Side-chain choices in a minibinder for a deazaflavin-dependent oxidoreductase

The target is a deazaflavin-dependent oxidoreductase of the nitroreductase family from Actinomycetes, or possibly one domain of it. Its site combines helices rich in leucine and arginine with neighboring strands and loops.

Target sequence: MRIVKKPAPPAGLRRRLWRLPILLYRIGLGPLLGRRVMLLTHTGRVSGRPRRAVIEVVRHDEHGYVAASGFGPGADWYRNVMATPQVTLQIGGEVRQAVATPLAAEEGAEIMARYAPRHPAAARRLCKIMGFAVNGSVEDYREVGRHIPFVRFTPHPISTP

Starting minibinder, 91 residues: GNDFMIVAVLGAFGGVAEEDEDDDEEEYTEDEYRALIAALLLFRLARSYEEADRYVDRLQRAIDELEDLDPDEGIALFLEVAERMVRRAAQ

Co-folded model of the target and the binder:
Amino acid sequence: MRIVKKPAPPAGLRRRLWRLPILLYRIGLGPLLGRRVMLLTHTGRVSGRPRRAVIEVVRHDEHGYVAASGFGPGADWYRNVMATPQVTLQIGGEVRQAVATPLAAEEGAEIMARYAPRHPAAARRLCKIMGFAVNGSVEDYREVGRHIPFVRFTPHPISTP
Amino acid sequence: GNDFMIVAVLGAFGGVAEEDEDDDEEEYTEDEYRALIAALLLFRLARSYEEADRYVDRLQRAIDELEDLDPDEGIALFLEVAERMVRRAAQ
């Protein structure tokens, strides 16, 4: 695995199109996206104001929902949840309060090792976006996973069980 | 499945869409709404990971070809591409 060039932030047409998933949640159609993505509402580290991101749920289990920071540790949502881990998630039509915790590198390695064989084209695309060159072996994908900042979002119980 | 493709097209791997600190509520244009709907329909029609991946690749190529245009023109042309893809997939 080699680290190559980080992608530039989207601008122009690309930015206009890439922000469209937030529109779905804003107009109440978030449930159409199912449970493979979620709307994250987090606190701006500088402004203190609520901010929104649509992120992929790469794994969920009894411990919560896991997402990757695809633009790395410099992504605003990642930095914000590290500073203020209390967040709100919307998954489908369900809204939940949650707490963000970073995953250990070995957990990230395990996530990528399982993900890449199931979705080889998507794994290659993810690595390209994040600036990793891989030879396609499971061990290369484990190393990629050690470098990806994965975050677990653990929902709080609310007034309903 | 198509759930994976919705995620892949919407740029799912780690913070696909996020608001800037300075973003106010921007008004979305009719073409943006239609582009979103066309993309959703396309990925609901995908029957396999490979088919969904081909749709992502075609849409990404369209974005690459159009990115130097004025964004309003680029979105209108992107919409034409996406709607044609939906019509073909629905046949």
């Amino acid at each position: 695995m080699r680290i190559v060039k980080k992608p530039a932030p989207p601008a122009g047409l690309r930015r206009r199109l890439w922000r469209l998933p937030i529109l779905l949640y804003r107009i109440g159609l978030g449930p159409l996206l199912g449970r493979r993505v979620m709307l994250l509402t987090h606190t701006g580290r500088v402004s203190g104001r609520p901010r929104r991101a649509v992120i992929e749920v790469v794994r969920h289990d009894e411990h919560g929902y896991v997402a990757a920071s695809g633009f790395g540790p410099g992504a605003d949502w990642y930095r914000n949840v590290m500073a203020t881990p209390q967040v709100t998630l919307q998954i489908g039509g369900e809204v939940r309060q949650a707490v963000a915790t970073p995953l250990a590198a070995e957990e990230g390695a395990e996530i990528m090792a399982r993900y890449a064989p199931r979705h080889p084209a998507a794994a290659r695309r993810l690595c390209k976006i994040m600036g990793f060159a891989v030879n396609g072996s499971v061990e290369d994908y484990r190393e990629v996973g050690r470098h990806i900042p994965f975050v677990r979002f653990t929902p709080h119980p609310i007034s309903t069980p | 499945g198509n759930d994976f493709m919705i995620v892949a097209v919407l740029g799912a791997f780690g913070g696909v869409a996020e608001e800037d600190e300075d973003d106010d509520e921007e008004e979305y244009t009719e073409d943006e709404y239609r582009a979103l709907i066309a993309a959703l329909l396309l990925f609901r029609l995908a029957r396999s990971y490979e088919e969904a991946d081909r749709y992502v690749d075609r849409l990404q190529r369209a974005i690459d070809e159009l990115e130097d245009l004025d964004p309003d023109e680029g979105i209108a042309l992107f919409l034409e591409v996406a709607e044609r893809m939906v019509r073909r997939a629905a046949q």

All structures and effects on binding described here are computed estimates, untested by experiment.

The binder sets a short strand against a target strand, follows it with an acidic loop among target arginines, and makes further contacts through four helices. Mutations always refer to the binder. Each mutant is built on, and compared with, the best design so far, called the template.

Y49E, in helix 3, is predicted to be advantageous. Tyr49 rests against target Ala121, whereas the glutamate has no consistent partner in this model. Added negative charge may suit so basic a surface, although no direct contact establishes this. The mutant becomes the template.

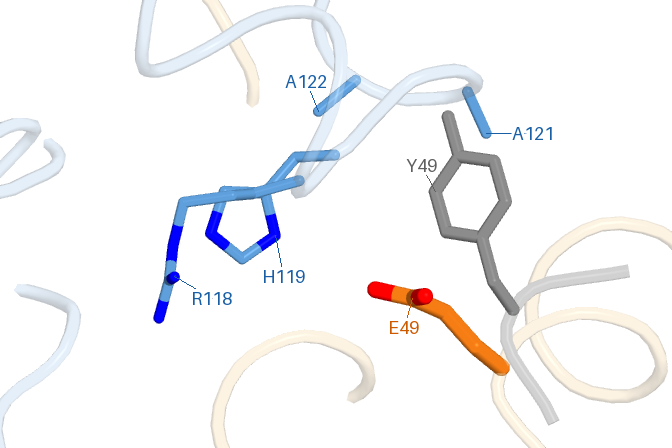
Y49E near target His119 and Ala121, with the old side chain gray, the new one orange and target residues blue. In every panel, a dashed line is a polar contact in that particular model; only those that persist from model to model count as bonds in the text.

A12K, in helix 1, is inferior by the score and is discarded. Ala12 only grazes target Val54, while the lysine reaches target Ile129. A long, positively charged side chain probably fits poorly among these nonpolar neighbors, so a new contact need not be a benefit.

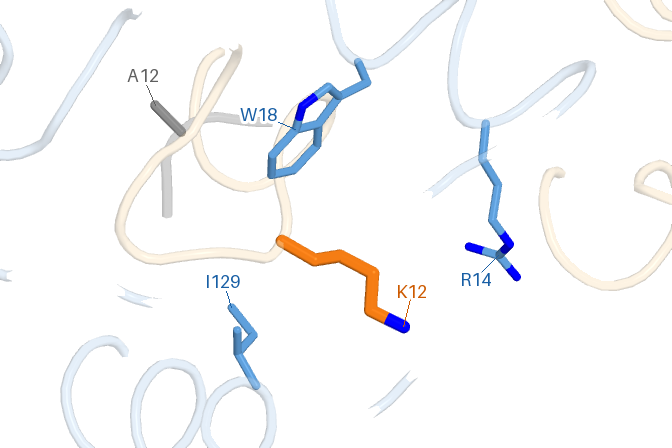
A12K with target Arg14, Trp18 and Ile129, the old binder overlaid on the new pose.

The loop mutation E25Y is predicted to be tolerated, with little change. Glu25 lies at the edge of contact with target Arg52, and the tyrosine finds no lasting partner, so there seems little to lose or gain. The template keeps glutamate.

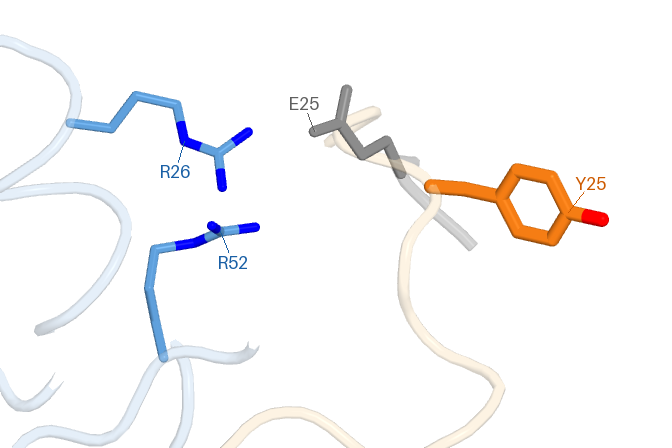
E25Y with target Arg26 and Arg52.

Y28F with D57T is about level by the score and is not retained. In the loop, Phe28 preserves the tyrosine's contacts with target Leu20 and Leu23 and adds target Arg19 and Arg26, suggesting that the hydroxyl is dispensable. Position 57, in helix 3, has no stable target contact in either model.

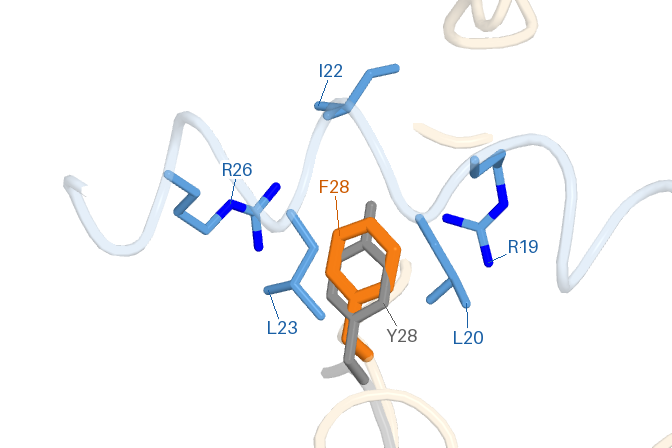
Y28F with target Arg19, Leu20, Leu23 and Arg26.

Pairing Y28F with L36Q is predicted to be damaging, and the template stands. Phe28 sits much as in the previous mutant. In helix 2, Gln36 meets the same target residues as the leucine it replaces: Leu20, Leu23 and Leu24. Since Y28F appears harmless in the earlier pair, the likelier cost is burying a polar amide among side chains that cannot hydrogen-bond to it.

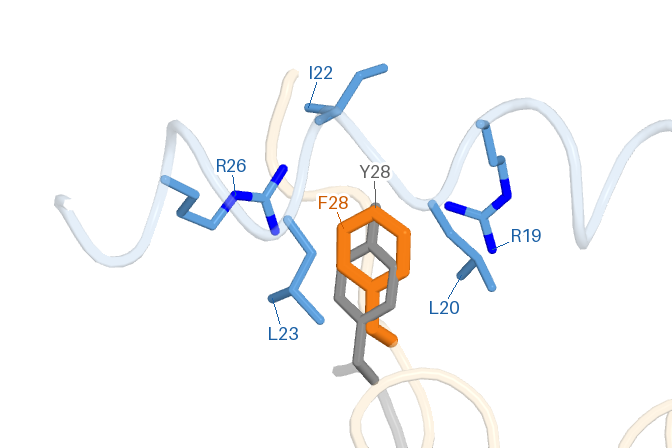
Y28F in the mutant that also carries L36Q, with target Arg19, Leu20 and Leu23.

The combination E18R, E21S, E25D and P71I is inferior by the score. On the strand, Arg18 exchanges a hydrogen bond to the backbone of target Trp77 for contact with target Trp18. In the loop, Ser21 bonds to target Arg15 but gives up a salt bridge to target Arg45 and several hydrogen bonds. Asp25 stays peripheral, and Ile71 in helix 4 adds contact with target Arg16. The pose shifts, breaking the backbone pairing with target Arg52 and Val54. That disruption may explain the result, but no single mutation can be blamed, and none is kept.

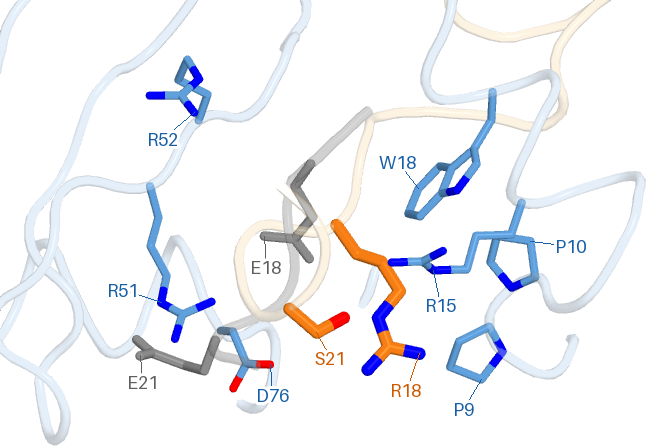
E18R and E21S with target Arg15, Trp18, Arg51, Arg52 and Asp76.

G14L together with E67W is predicted to be damaging and is set aside. Leu14, in the turn before the strand, gains a backbone hydrogen bond with target Phe71 and lies against target Leu126, Ile129 and Met130, where glycine makes little contact. In helix 3, Trp67 still touches target Arg14 but cannot form the glutamate's salt bridge. Losing that charge pair, or glycine's flexibility, may outweigh the added packing.

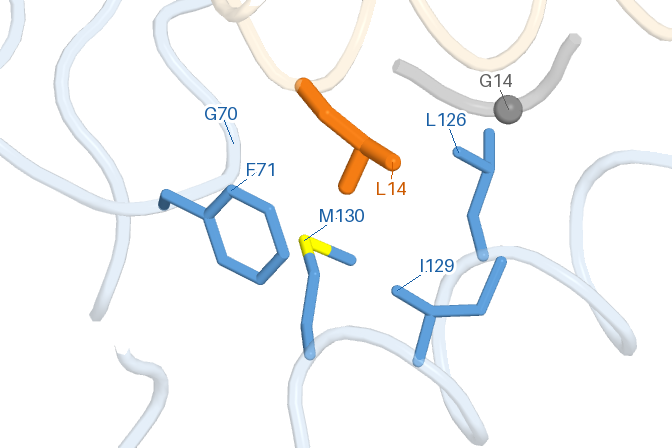
G14L with target Phe71, Leu126, Ile129 and Met130, the old binder overlaid on the new pose.

By the score, L36F alone is inferior, so leucine stays. The ring keeps target Leu20 and Leu24 as neighbors but trades target Leu23 for Pro21. Being hydrophobic is evidently not enough, and a rigid aromatic group may be too bulky between these helices.

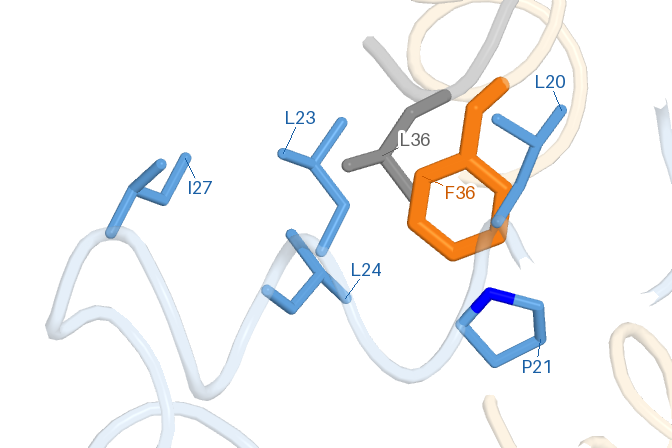
L36F with target Leu20, Pro21, Leu23 and Leu24.

G11Y with E18I is superior by the score and becomes the template. In helix 1, Gly11 hardly reaches the target, whereas Tyr11 hydrogen-bonds to target Glu56 and lies against target Ala122, Arg125 and Ile129. Ile18 touches target Trp18, losing the bond to target Trp77 but removing a negative charge near target Asp76. Binder Leu10 and Phe13 also gain nonpolar contacts. Filling empty space and easing repulsion could both contribute.

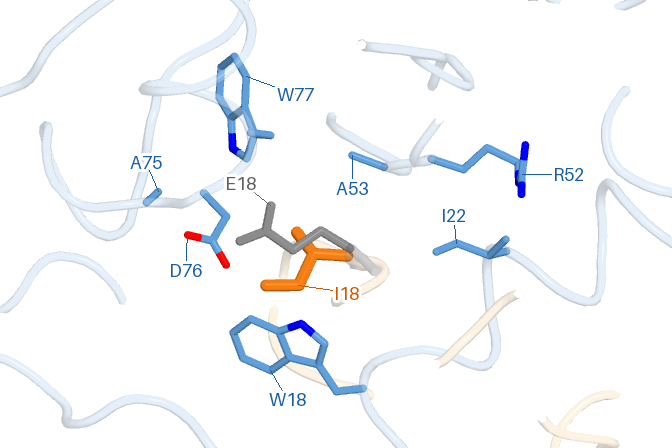
E18I with target Trp18, Ala53, Asp76 and Trp77.

Y11T with Q60S is predicted to be severely damaging and is rejected. Of the tyrosine's partners, Thr11 retains only target Arg125. Position 60, in helix 3, has no persistent contact before or after, which points toward position 11 without isolating it. Threonine is probably too short for this space, and its branching near the backbone is unfavorable in helices.

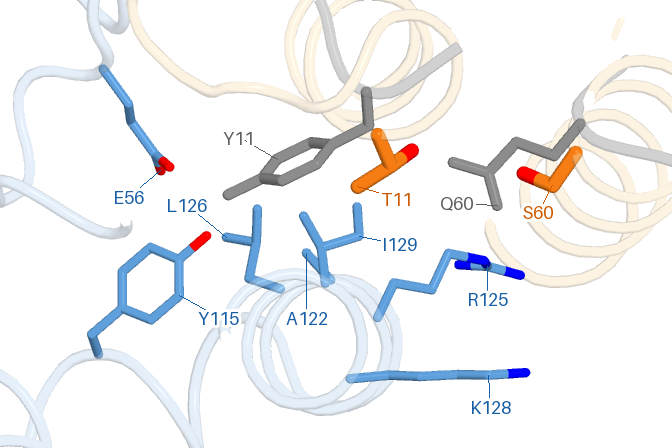
Y11T and Q60S with target Glu56, Ala122, Arg125 and Ile129.

The mutant carrying I6G and I18E is predicted to be advantageous, and both mutations pass into the template. In helix 1, Gly6 replaces side-chain contact with target Leu33 by a hydrogen bond between the backbones, perhaps because it allows a closer approach. Glu18 recovers its bond to target Trp77, despite the nearby charge of target Asp76. Position 18 has now changed in opposite directions in two favorable pairs, so neither shows which residue is preferable there.

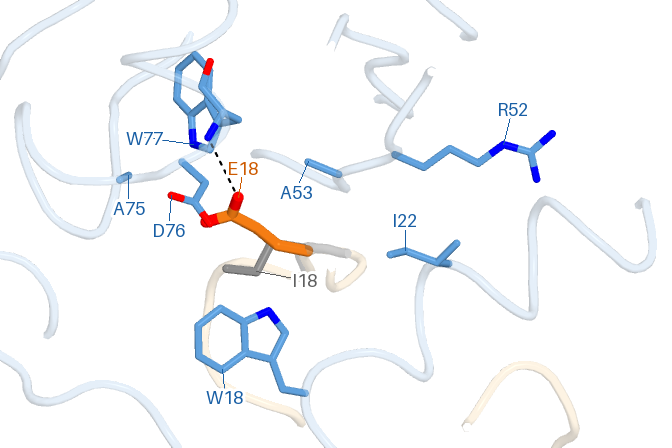
I18E with target Trp18, Asp76 and Trp77.

Together, M5A, Y11L, E27R and L36A are superior by the score and form the new template. Leu11 loses the hydrogen bond to target Glu56 but fits against target Ala122, Arg125, Leu126 and Ile129. Ala36 releases target Leu23 while holding Leu20 and Leu24. Nearby, binder Ile37 and Leu40 gain target Ile27 and Leu29, respectively, as though the smaller residue lets helix 2 settle. Positions 5, in helix 1, and 27, in the loop, remain marginal. The credit belongs to the group.

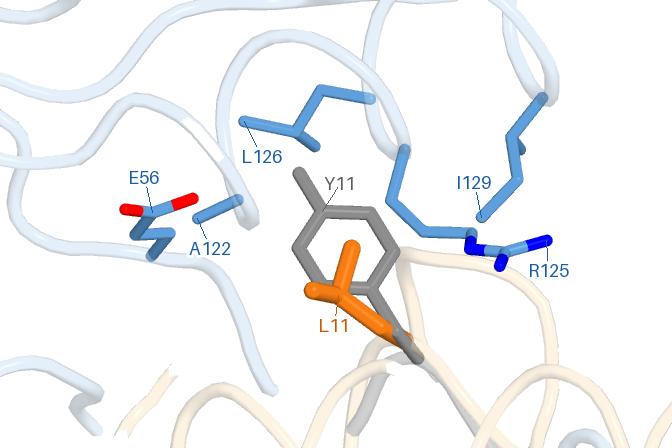
Y11L with target Glu56, Ala122, Arg125, Leu126 and Ile129.

V7N, D20Y, Y33I and E50D are predicted to be tolerated as a set, leaving the template unchanged. Asn7, in helix 1, hydrogen-bonds to target Arg36 and Glu56 but loses valine's contact with target Val37. In the loop, Tyr20 replaces a salt bridge to target Arg15 with packing. Ile33, in helix 2, keeps target Leu23 but loses Ile27, while Asp50, in helix 3, merely brushes target Ala121. Gains and losses may cancel.

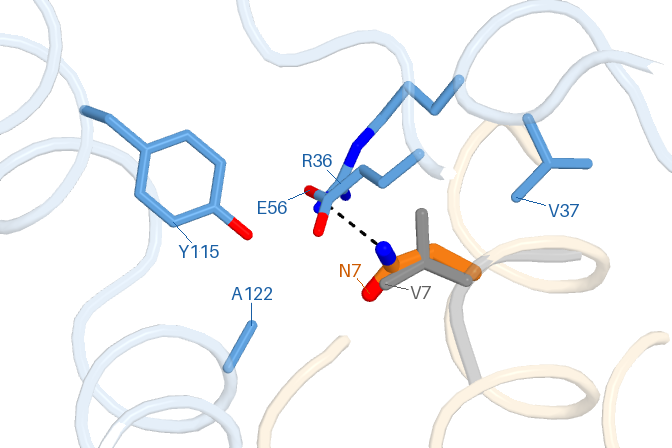
V7N with target Arg36, Val37 and Glu56.

L11Q with I75V makes no appreciable difference to the score and is not adopted. Gln11 loses target Leu126 and Ile129, but stays against target Ala122 and Arg125 and hydrogen-bonds to the arginine. A polar residue therefore seems acceptable here if it has enough reach. In helix 4, Val75 preserves isoleucine's contacts with target Leu13 and Arg16.

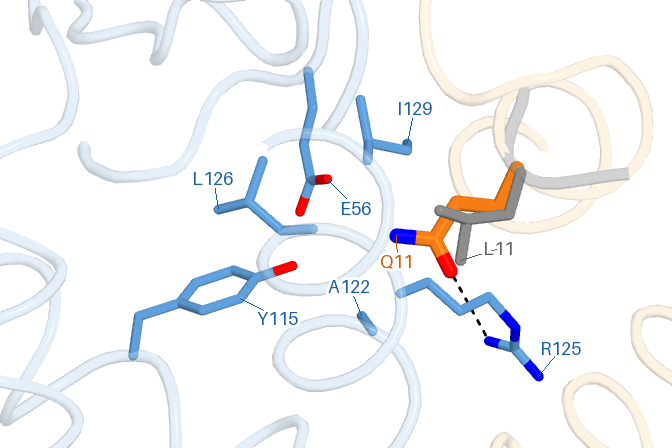
L11Q with target Ala122, Arg125, Leu126 and Ile129.

E50P with D57A is far inferior by the score and is discarded. The mutant cannot be placed reliably on the target, so its contacts offer no explanation. In the template, Glu50 has no regular partner, while Asp57 now forms a salt bridge with target Arg125. Alanine cannot supply that charge, and proline may distort helix 3, but either cause is conjecture.

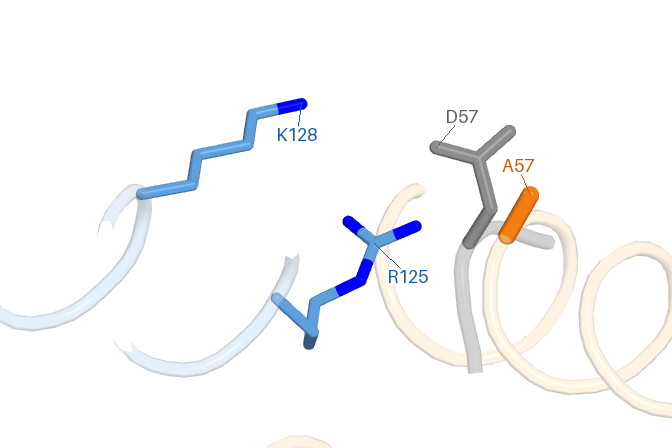
D57A with target Arg125 and Lys128, the mutant overlaid on the template's pose.

A17L combined with D57Y is predicted to be damaging, and neither is kept. On the strand, Ala17 nestles among target Pro21, Ile22 and Val54, sharing a backbone hydrogen bond with the valine. Leu17 instead lies by target Ser69, Gly70 and Met130, suggesting that it is too large for the original space. Tyr57 also loses the salt bridge to target Arg125, so both mutations may carry a cost.

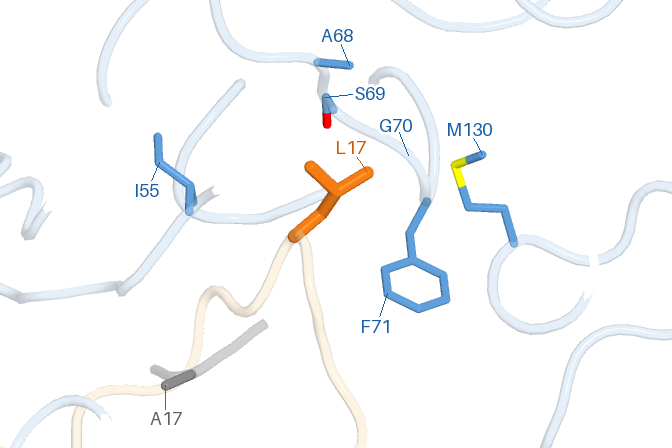
A17L with target Ser69, Gly70 and Met130, the old binder overlaid on the new pose.

Y28L with A36L is inferior by the score. Leu28 keeps target Leu23 and gains Ile27, but loses the ring's contacts with target Arg19, Leu20 and Arg26. Leu36 reaches no partner beyond those of alanine, and binder Gly6 loses its backbone bond to target Leu33. The missing ring, the added bulk at 36, or both may be responsible. The template stands.

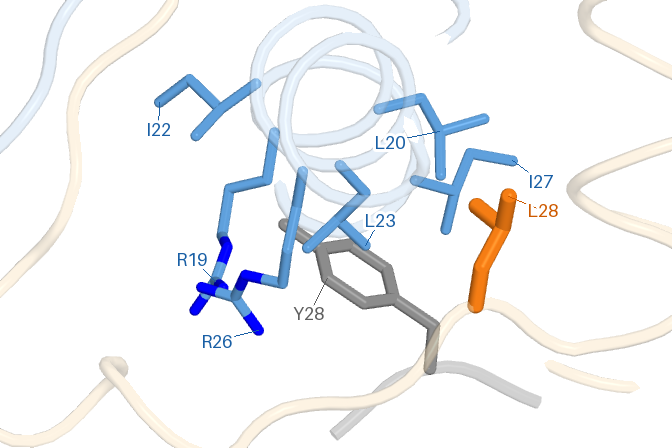
Y28L with target Arg19, Leu20, Leu23, Arg26 and Ile27.

The best design overall is thus the template formed by M5A, Y11L, E27R and L36A, and it is far superior to the start by the score. Its net mutations are M5A, I6G, G11L, E27R, L36A and Y49E, and its interface is predicted with confidence. In this model, binder Glu49 has partners, forming a salt bridge with target Arg36 and a hydrogen bond with target His119.

Final sequence: GNDFAGVAVLLAFGGVAEEDEDDDEERYTEDEYRAAIAALLLFRLARSEEEADRYVDRLQRAIDELEDLDPDEGIALFLEVAERMVRRAAQ

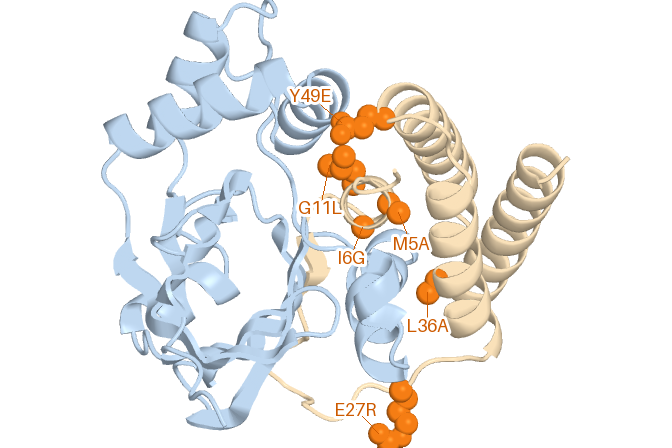
The final complex, with the target pale blue, the binder pale orange and side chains that differ from the start as orange spheres.

Against this target, the predictions favor a closely fitted nonpolar center. Binder Leu10, Phe13 and Leu40 cover hydrophobic target surface, and position 11 does well with a side chain long enough to lie along the target helix around Arg125, such as leucine, tyrosine or glutamine. An aromatic ring appears to suit position 28. Small residues accompany the best results at 6, 17 and 36, although that evidence comes mostly from combined mutations.

Around this center, the predictions favor backbone pairing of binder Ala17 and Glu19 with target Val54 and Arg52, and acidic side chains facing the target's arginines, notably at binder positions 19, 21, 32, 49, 53, 57, 64, 67 and 72. They argue against lysine at 12 and phenylalanine at 36. Less directly, they also discourage glutamine at 36, threonine at 11, leucine at 14 or 17, proline at 50, and combinations that pull the binder's strand away from its partner.